User: The target is a ribbon-helix-helix domain-containing protein from Pseudomonadota: MCKLFIDADPALWQSATHSLRIDGMVTSVRLENYFWQILEEIAQRDGMNTAQMITRLYHESIAAGHDLGNFTSFLRVCALRYQALQLSGDIPTSLEVPIGSLDGEHLVCRQVPSRAKQVH

The starting design is a 72-residue minibinder: SNFAKLSPYDQEQIRRVMIHLGAILRRYLGEGDPAEVAAAQAEAANEPPEDREMVLRAYYPLMDEIERVLNQ

This is the structural model for those sequences.
């Protein structure tokens, strides 16, 4: 476990700010470089640049009732969910398979077995 | 070792996730090298408190998937 962290590029833990224009407004997003790497991978799978993909997620965030203060954390959640779905096999392992070709509503709405209310 | 038995792809995905966990541990859970924790928490000082809980709700299911893959 520790070797996996120690051998990682320390620059991945540093944050970078990207400025995006969304609906004519300039929005700044500051994330750790590791999250940018994952978001860039997601965007590349669907043949778009990272700004286009984040604009799409911004509109989805608003539709889901998130405010602007939560957008950066919503992007972290998207990256974490992508990785979980890759590990479960629900997102194909090949990076050449577009995520947009998958049933996104089925994958997003797929129920995970609840473990939170397990007693004894 | 269950990690050594994973496919090269699964090993790489676990490695990538462990970097991600390090960032979450430093930023939200205060675990790691003290100087790196202090830097990460200073960057997070103006975040709304609910952001931590929103991210951790996604983090714990990811940890469950890692455990499942490692314990197959």
């Amino acid at each position: 476990m520790c070797k996996l962290f120690i051998d990682a590029d320390p620059a991945l833990w540093q944050s970078a700010t990207h400025s995006l224009r969304i609906d004519g407004m300039v929005t700044s997003v500051r994330l750790e470089n590791y999250f940018w790497q994952i978001l860039e991978e997601i965007a590349q799978r669907d043949g778009m640049n990272t700004a286009q993909m984040i604009t799409r997620l911004y509109h989805e965030s608003i539709a889901a009732g998130h405010d602007l203060g939560n957008f950066t954390s919503f992007l972290r959640v998207c990256a974490l969910r992508y990785q979980a779905l890759q590990l479960s096999g629900d997102i194909p392992t090949s990076l050449e398979v577009p995520i947009g070709s998958l049933d996104g509503e089925h994958l997003v709405c797929r129920q995970v077995p609840s473990r939170a209310k397990q007693v004894h | 070792s269950n990690f050594a038995k994973l496919s090269p792809y699964d090993q790489e995905q676990i490695r990538r996730v462990m970097i991600h966990l390090g960032a979450i541990l430093r930023r939200y859970l205060g675990e790691g090298d003290p100087a790196e924790v202090a830097a990460a928490q200073a960057e997070a000082a103006n975040e709304p408190p609910e952001d931590r809980e929103m991210v951790l709700r996604a983090y714990y299911p990811l940890m469950d998937e890692i455990e499942r893959v490692l314990n197959q």

Where does it sit?

Advisor: Its first and third helices lie against a largely helical target surface, including nonpolar Tyr34, Phe35, Val77, Leu80 and Leu87, with charged and polar residues alongside. Every structure and binding effect here is a model's prediction, untested by any assay.

User: Call the best design so far the template. Could swapping arginine 16 to glutamine cost the binder some of its grip?

Advisor: Yes, the predicted grip loosens. In the first helix, Arg16 makes a salt bridge with the target's Glu41 and a backbone hydrogen bond to its Tyr34. Neutral glutamine cannot keep the charge pair, a plausible cause, though the mutant cannot be placed reliably.

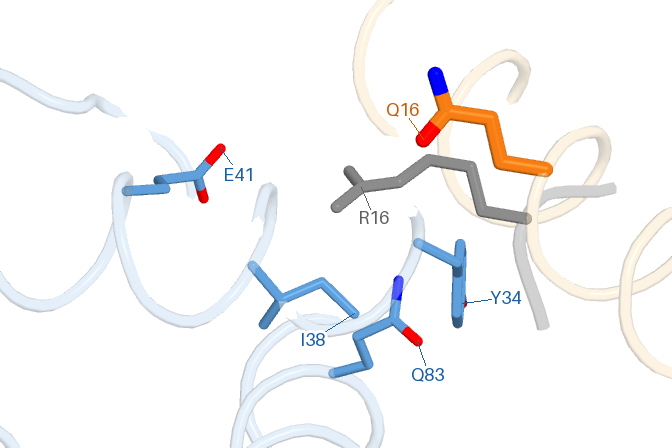
Arginine 16 (old, gray) to glutamine (new, orange), with target Tyr34, Ile38, Glu41 and Gln83 in blue. Throughout, dashed lines are the polar contacts of just the one model drawn; the description keeps to bonds found in a majority of the models.

User: Should glutamate 43 to tyrosine go into affinity maturation?

Advisor: No, it seems to undermine predicted binding. From the second helix, Glu43 pairs with the target's Arg30 and hydrogen-bonds to its Ser15. The mutant's pose is uncertain, but tyrosine lacks the negative charge that presumably suits this spot.

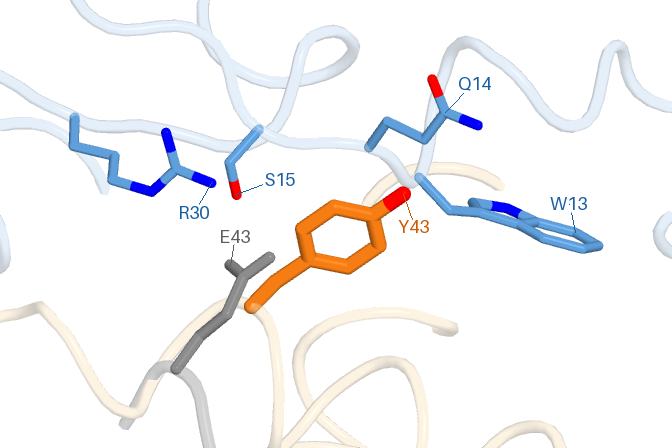
Glutamate 43 to tyrosine, overlaid on the template's pose, with target Trp13, Ser15 and Arg30.

User: I need a binder at least as good as the template. Does proline 61 to glutamate clear that bar?

Advisor: Yes, it is predicted to surpass it by far, and becomes the template. Pro61, in the third helix, has no stable target contact, whereas glutamate forms a salt bridge with target Arg81. Removing proline may also steady the helix. Binder Met18 loses contact with target Phe5.

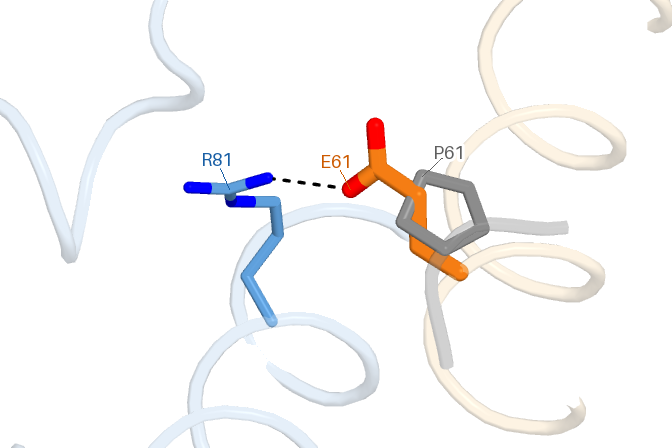
Proline 61 to glutamate, with target Arg81.

User: Sort arginine 27 to tryptophan into a bin: stronger binder, weaker binder or no change.

Advisor: Weaker, as modelled. Arg27, in the first helix, forms a salt bridge with target Glu32 while resting against the like-charged target Arg76. Tryptophan merely leans on Glu32, suggesting that the bridge is worth more than relief from repulsion.

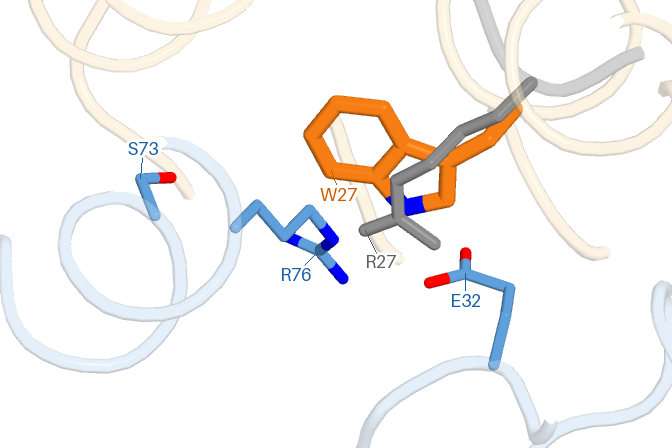
Arginine 27 to tryptophan, with target Glu32, Ser73 and Arg76.

User: Could glycine 22 to serine loosen the binder's hold?

Advisor: Yes, the computed hold weakens. Gly22, in the first helix, only grazes target Phe5 and Trp13. Serine settles against Trp13, and some contacts appear elsewhere, but binder Ala23 leaves target Glu32. Space may be tight here, though the contacts give no clear explanation.

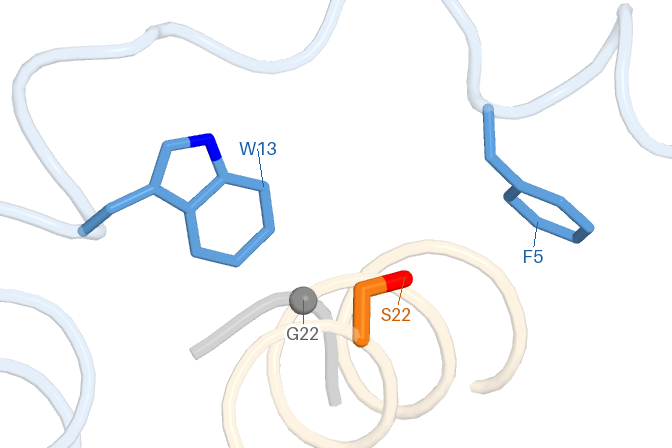
Glycine 22 to serine, with target Phe5 and Trp13.

User: Does tyrosine 59 to leucine belong in the maturation round?

Advisor: No, it is expected to impair binding. Either side chain just brushes target Leu80 from the third helix, and binder Glu43 gains packing against target Arg30, so the contacts leave this loss unexplained.

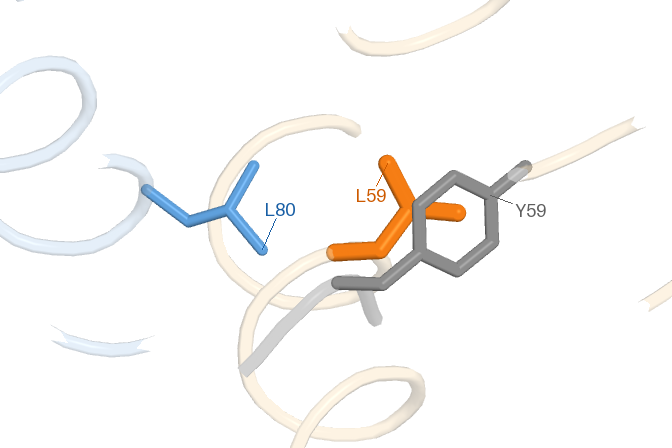
Tyrosine 59 to leucine, with target Leu80.

User: Is the leucine 62 to isoleucine mutant at least as good as the template?

Advisor: No, it is predicted to fall far short. Leu62, in the third helix, lies against target Gln83 and Ala84. Isoleucine trades Gln83 for target Leu80, and among other shifts binder Arg68 loses its hydrogen bond to target Leu87. Branching nearer the backbone may fit this patch poorly.

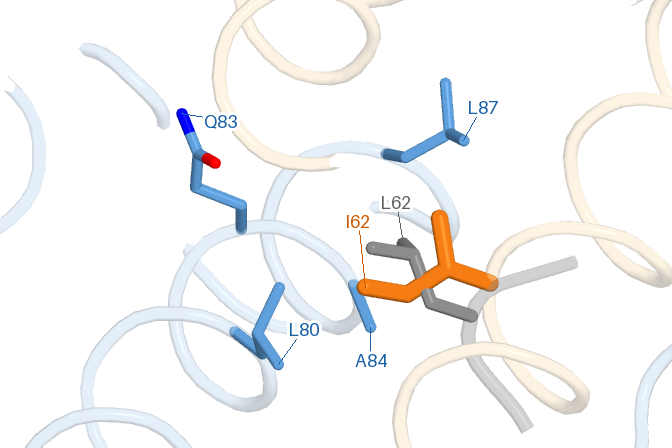
Leucine 62 to isoleucine, with target Leu80, Gln83, Ala84 and Leu87.

User: Which bin takes methionine 54 to tryptophan: stronger, weaker or no change?

Advisor: No appreciable change in predicted binding, so the template keeps methionine. This third-helix residue touches target Ser73 and Val77, while tryptophan reaches target His66, Phe74 and Val77. There seems to be room for a large ring, but little reward.

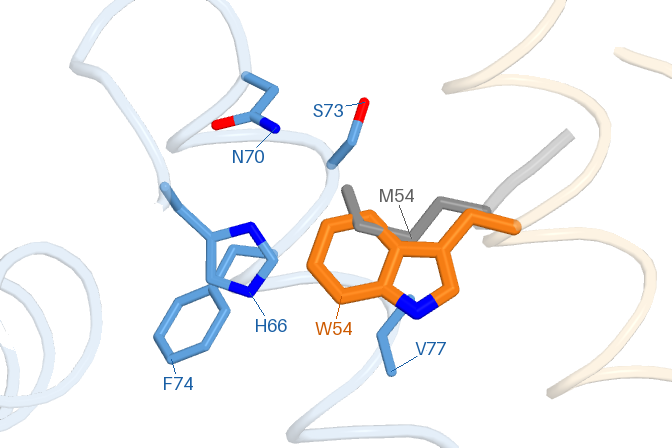
Methionine 54 to tryptophan, with target His66, Ser73, Phe74 and Val77.

User: Might arginine 68 to proline cost some grip?

Advisor: Yes, the modelled grip loosens sharply. Late in the third helix, Arg68 hydrogen-bonds to the backbone of target Leu87. Proline cannot donate that bond and tends to disrupt helices. Either could matter, but the mutant has no dependable pose to inspect.

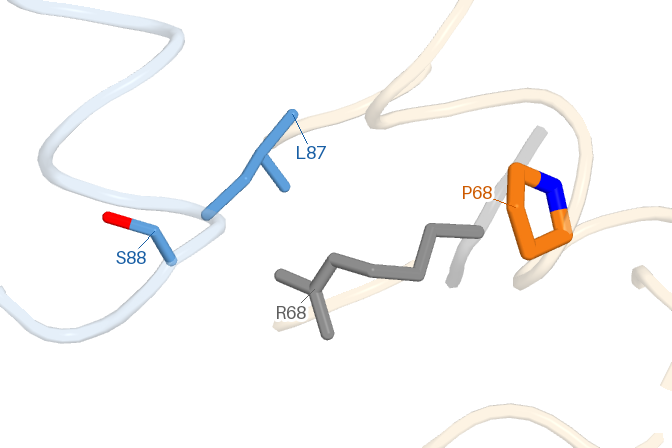
Arginine 68 to proline, with target Leu87 and Ser88.

User: Should I take glutamate 36 to isoleucine into maturation?

Advisor: No, computed binding suffers. Glu36, in the second helix, skims target Pro10 and Trp13, and isoleucine skims only Pro10. A few contacts form elsewhere, so the interface offers no obvious cause.

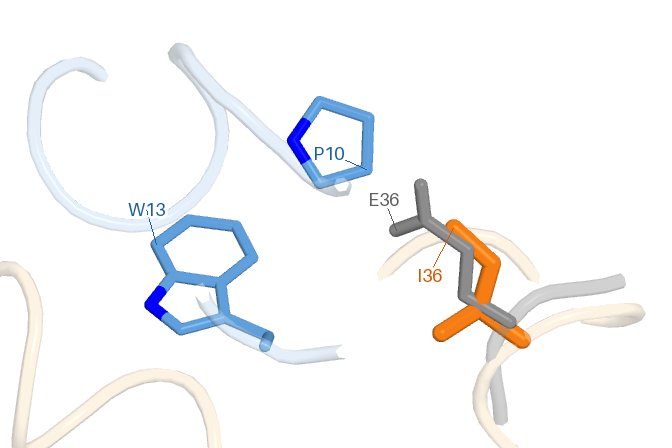
Glutamate 36 to isoleucine, with target Pro10 and Trp13.

User: Does tyrosine 9 to glutamate meet the template's standard?

Advisor: Yes, it is predicted to exceed it, and joins Glu61 in the template. Tyr9, in the first helix, touches and hydrogen-bonds to target Thr93. Glutamate has no lasting target contact in this mutant, while binder Met18 regains target Phe5. Those changes do not clearly account for the gain.

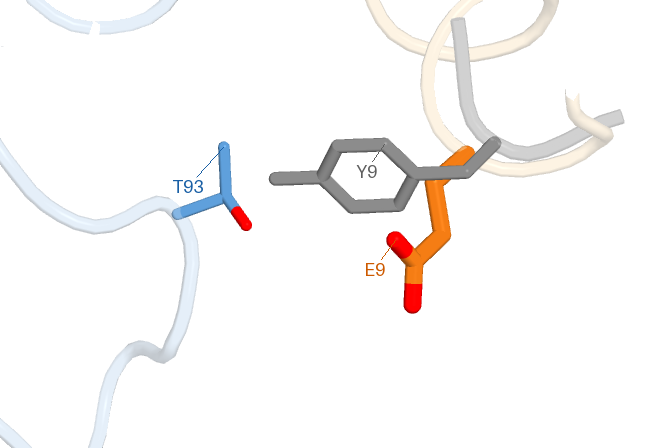
Tyrosine 9 to glutamate, with target Thr93.

User: How would you sort glutamine 13 to leucine: stronger, weaker or unchanged?

Advisor: Weaker, by prediction. Gln13, in the first helix, rests on target Thr93, and leucine adds target Gln86 and Leu87. However, binder Phe3 leaves target Leu4, and binder Glu43 loses its hydrogen bond to target Ser15. The extra local packing may come at the expense of fit elsewhere.

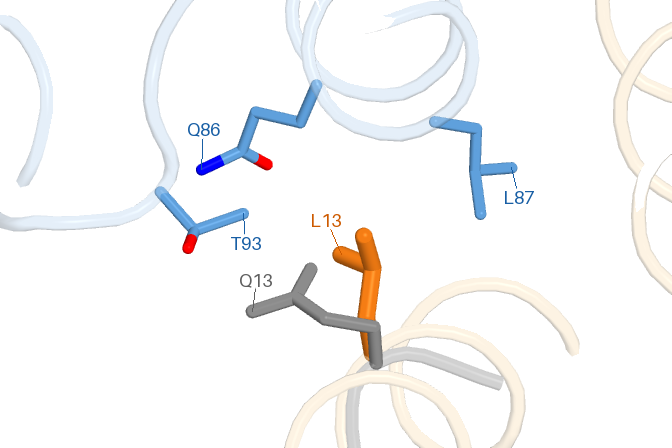
Glutamine 13 to leucine, with target Gln86, Leu87 and Thr93.

User: Could glutamate 65 to phenylalanine weaken the grip?

Advisor: Yes, the predicted grip is far weaker. Glu65, in the third helix, lies against target Leu87 and Ser88, and phenylalanine keeps only Ser88. Binder Arg16 and Ile19 also lose backbone hydrogen bonds to target Tyr34 and Trp13, so the bulky ring may disturb how the first helix sits.

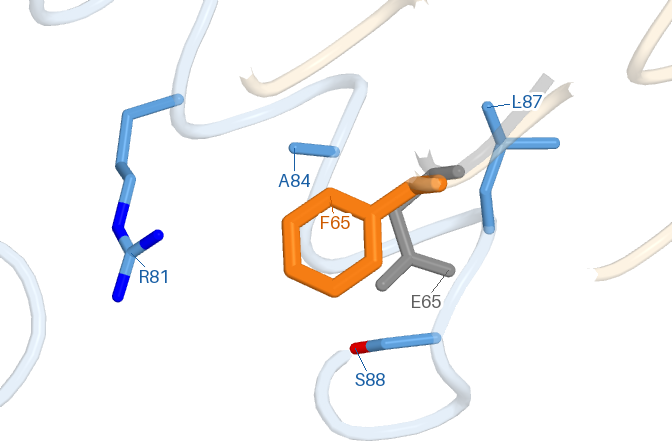
Glutamate 65 to phenylalanine, with target Arg81, Ala84, Leu87 and Ser88.

User: Is arginine 27 to tyrosine a swap for the maturation round?

Advisor: No, it seems to undermine modelled binding severely. Tyrosine hydrogen-bonds to target Arg76 but gives up the salt bridge with target Glu32, and binder His20 loses hold of target Gln83. Both aromatic swaps at 27 forfeit that bridge, which suggests the positive charge matters.

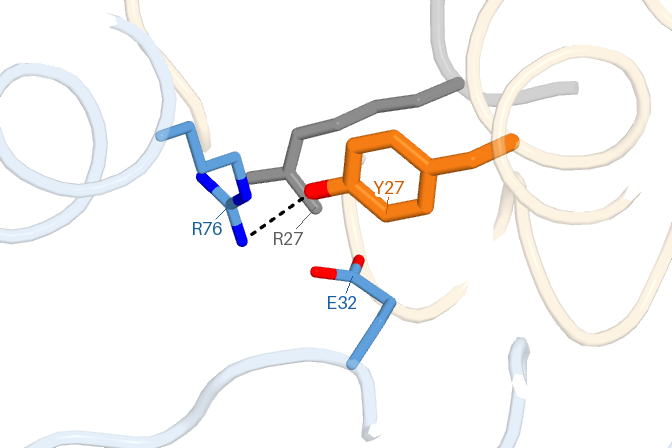
Arginine 27 to tyrosine, with target Glu32 and Arg76.

User: Does isoleucine 66 to alanine clear the template's bar?

Advisor: Yes, it roughly matches it in the predictions, though the template stays as it is. Ile66, in the third helix, only brushes target Met1 and Leu87, and alanine still brushes Leu87. The larger side chain apparently adds little to the interface.

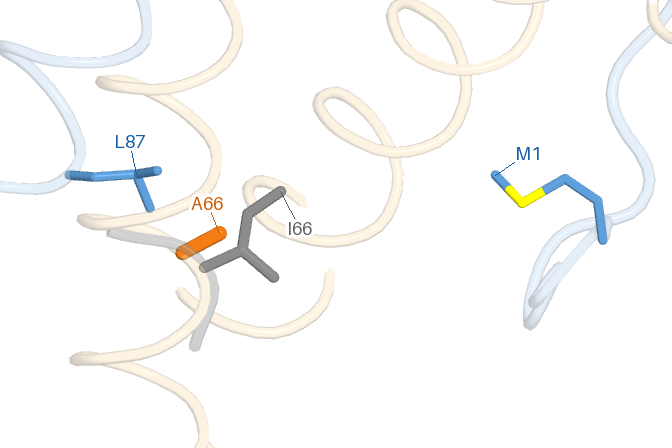
Isoleucine 66 to alanine, with target Met1 and Leu87.

User: Stronger, weaker or no change for histidine 20 to serine?

Advisor: Stronger, as computed, and the swap enters the template. From the first helix, His20 contacts target Tyr34, Phe35, Ile38, Ala79, Leu80 and Gln83. Serine keeps both aromatic neighbors and the hydrogen bond to Gln83. Binder Ala23 now reaches target Phe35, and binder Glu9 hydrogen-bonds to target Thr93. A smaller polar residue may let the helix settle more comfortably.

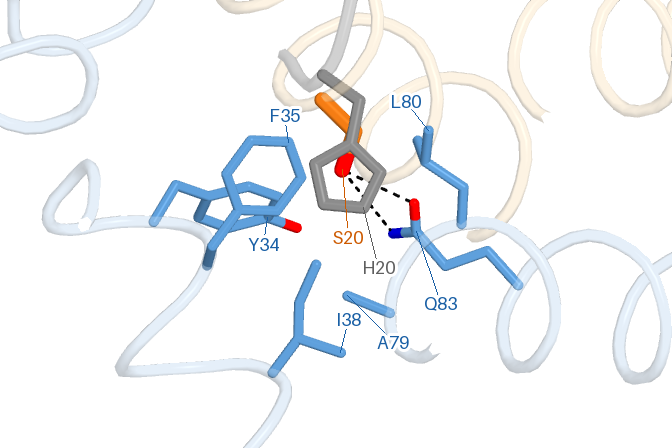
Histidine 20 to serine, with target Tyr34, Phe35, Leu80 and Gln83.

User: Could alanine 58 to arginine cost the binder some of its hold?

Advisor: Yes, a great deal of its predicted hold. Ala58, in the third helix, nestles against target Val77 and Leu80. Arginine finds no steady partner, and the binder adopts a different pose. A long, charged side chain probably cannot fit this nonpolar spot.

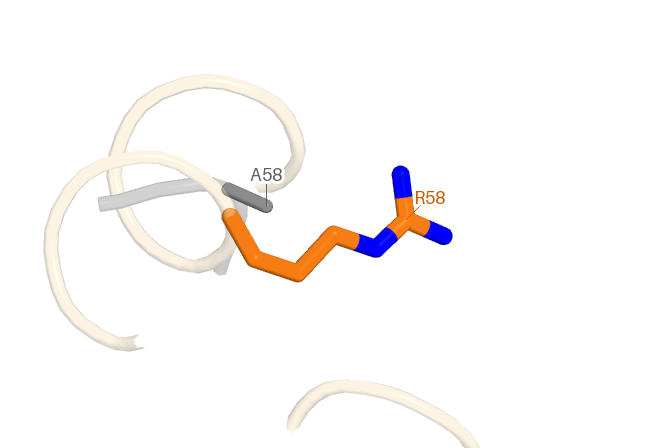
Alanine 58 to arginine, with the old binder overlaid on the new pose and no target residue near enough to draw.

User: Should glutamate 65 to leucine go into maturation?

Advisor: It is optional, as predicted binding seems unaffected, and the template keeps glutamate. Both side chains lie against target Ala84, Leu87 and Ser88, although contacts shift elsewhere. Taken with the phenylalanine mutant, this suggests that shape matters more than charge at 65.

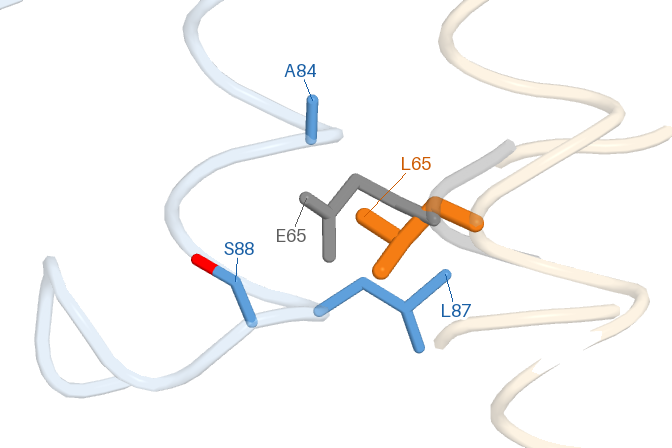
Glutamate 65 to leucine, with target Ala84, Leu87 and Ser88.

User: Which design ranks highest overall?

Advisor: The one combining proline 61 to glutamate, tyrosine 9 to glutamate and histidine 20 to serine. It is predicted to bind far better than the start, with a confidently modelled interface.

Its sequence is: SNFAKLSPEDQEQIRRVMISLGAILRRYLGEGDPAEVAAAQAEAANEPPEDREMVLRAYYELMDEIERVLNQ

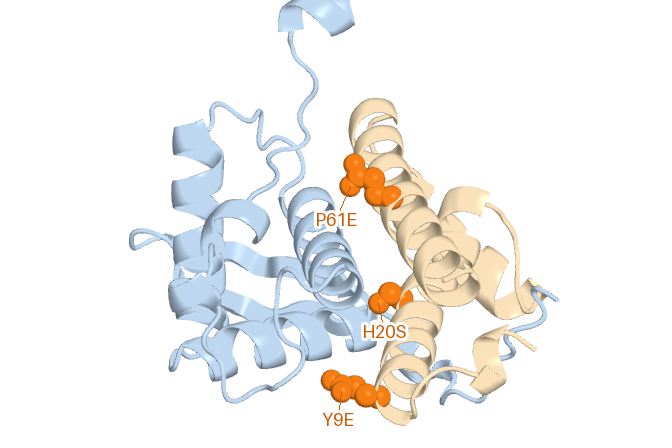
The final complex, with the target pale blue, the binder pale orange and side chains that differ from the start as orange spheres.

User: What does this target want from a binder?

Advisor: The predictions favor complementary charges around a closely fitted, largely nonpolar center. Binder Arg16 and Arg27 pair with target Glu41 and Glu32, while binder Glu43 and Glu61 pair with target Arg30 and Arg81.

In the center, they favor a small polar side chain at binder position 20, hydrogen-bonding to target Gln83, and alanine at 58 and leucine at 62 against the target helix running through Val77, Leu80 and Ala84. Binder position 65 takes glutamate or leucine, 54 tolerates tryptophan and 66 tolerates alanine. For less clear reasons, they also prefer the binder's Glu9, Gln13, Gly22, Glu36 and Tyr59 to the alternatives tried.

They disfavor removing those charge pairs, proline at 61 or 68, arginine at 58, isoleucine at 62 and phenylalanine at 65. Touching more of the target does not by itself improve predicted binding, so judge each swap by how the whole interface responds.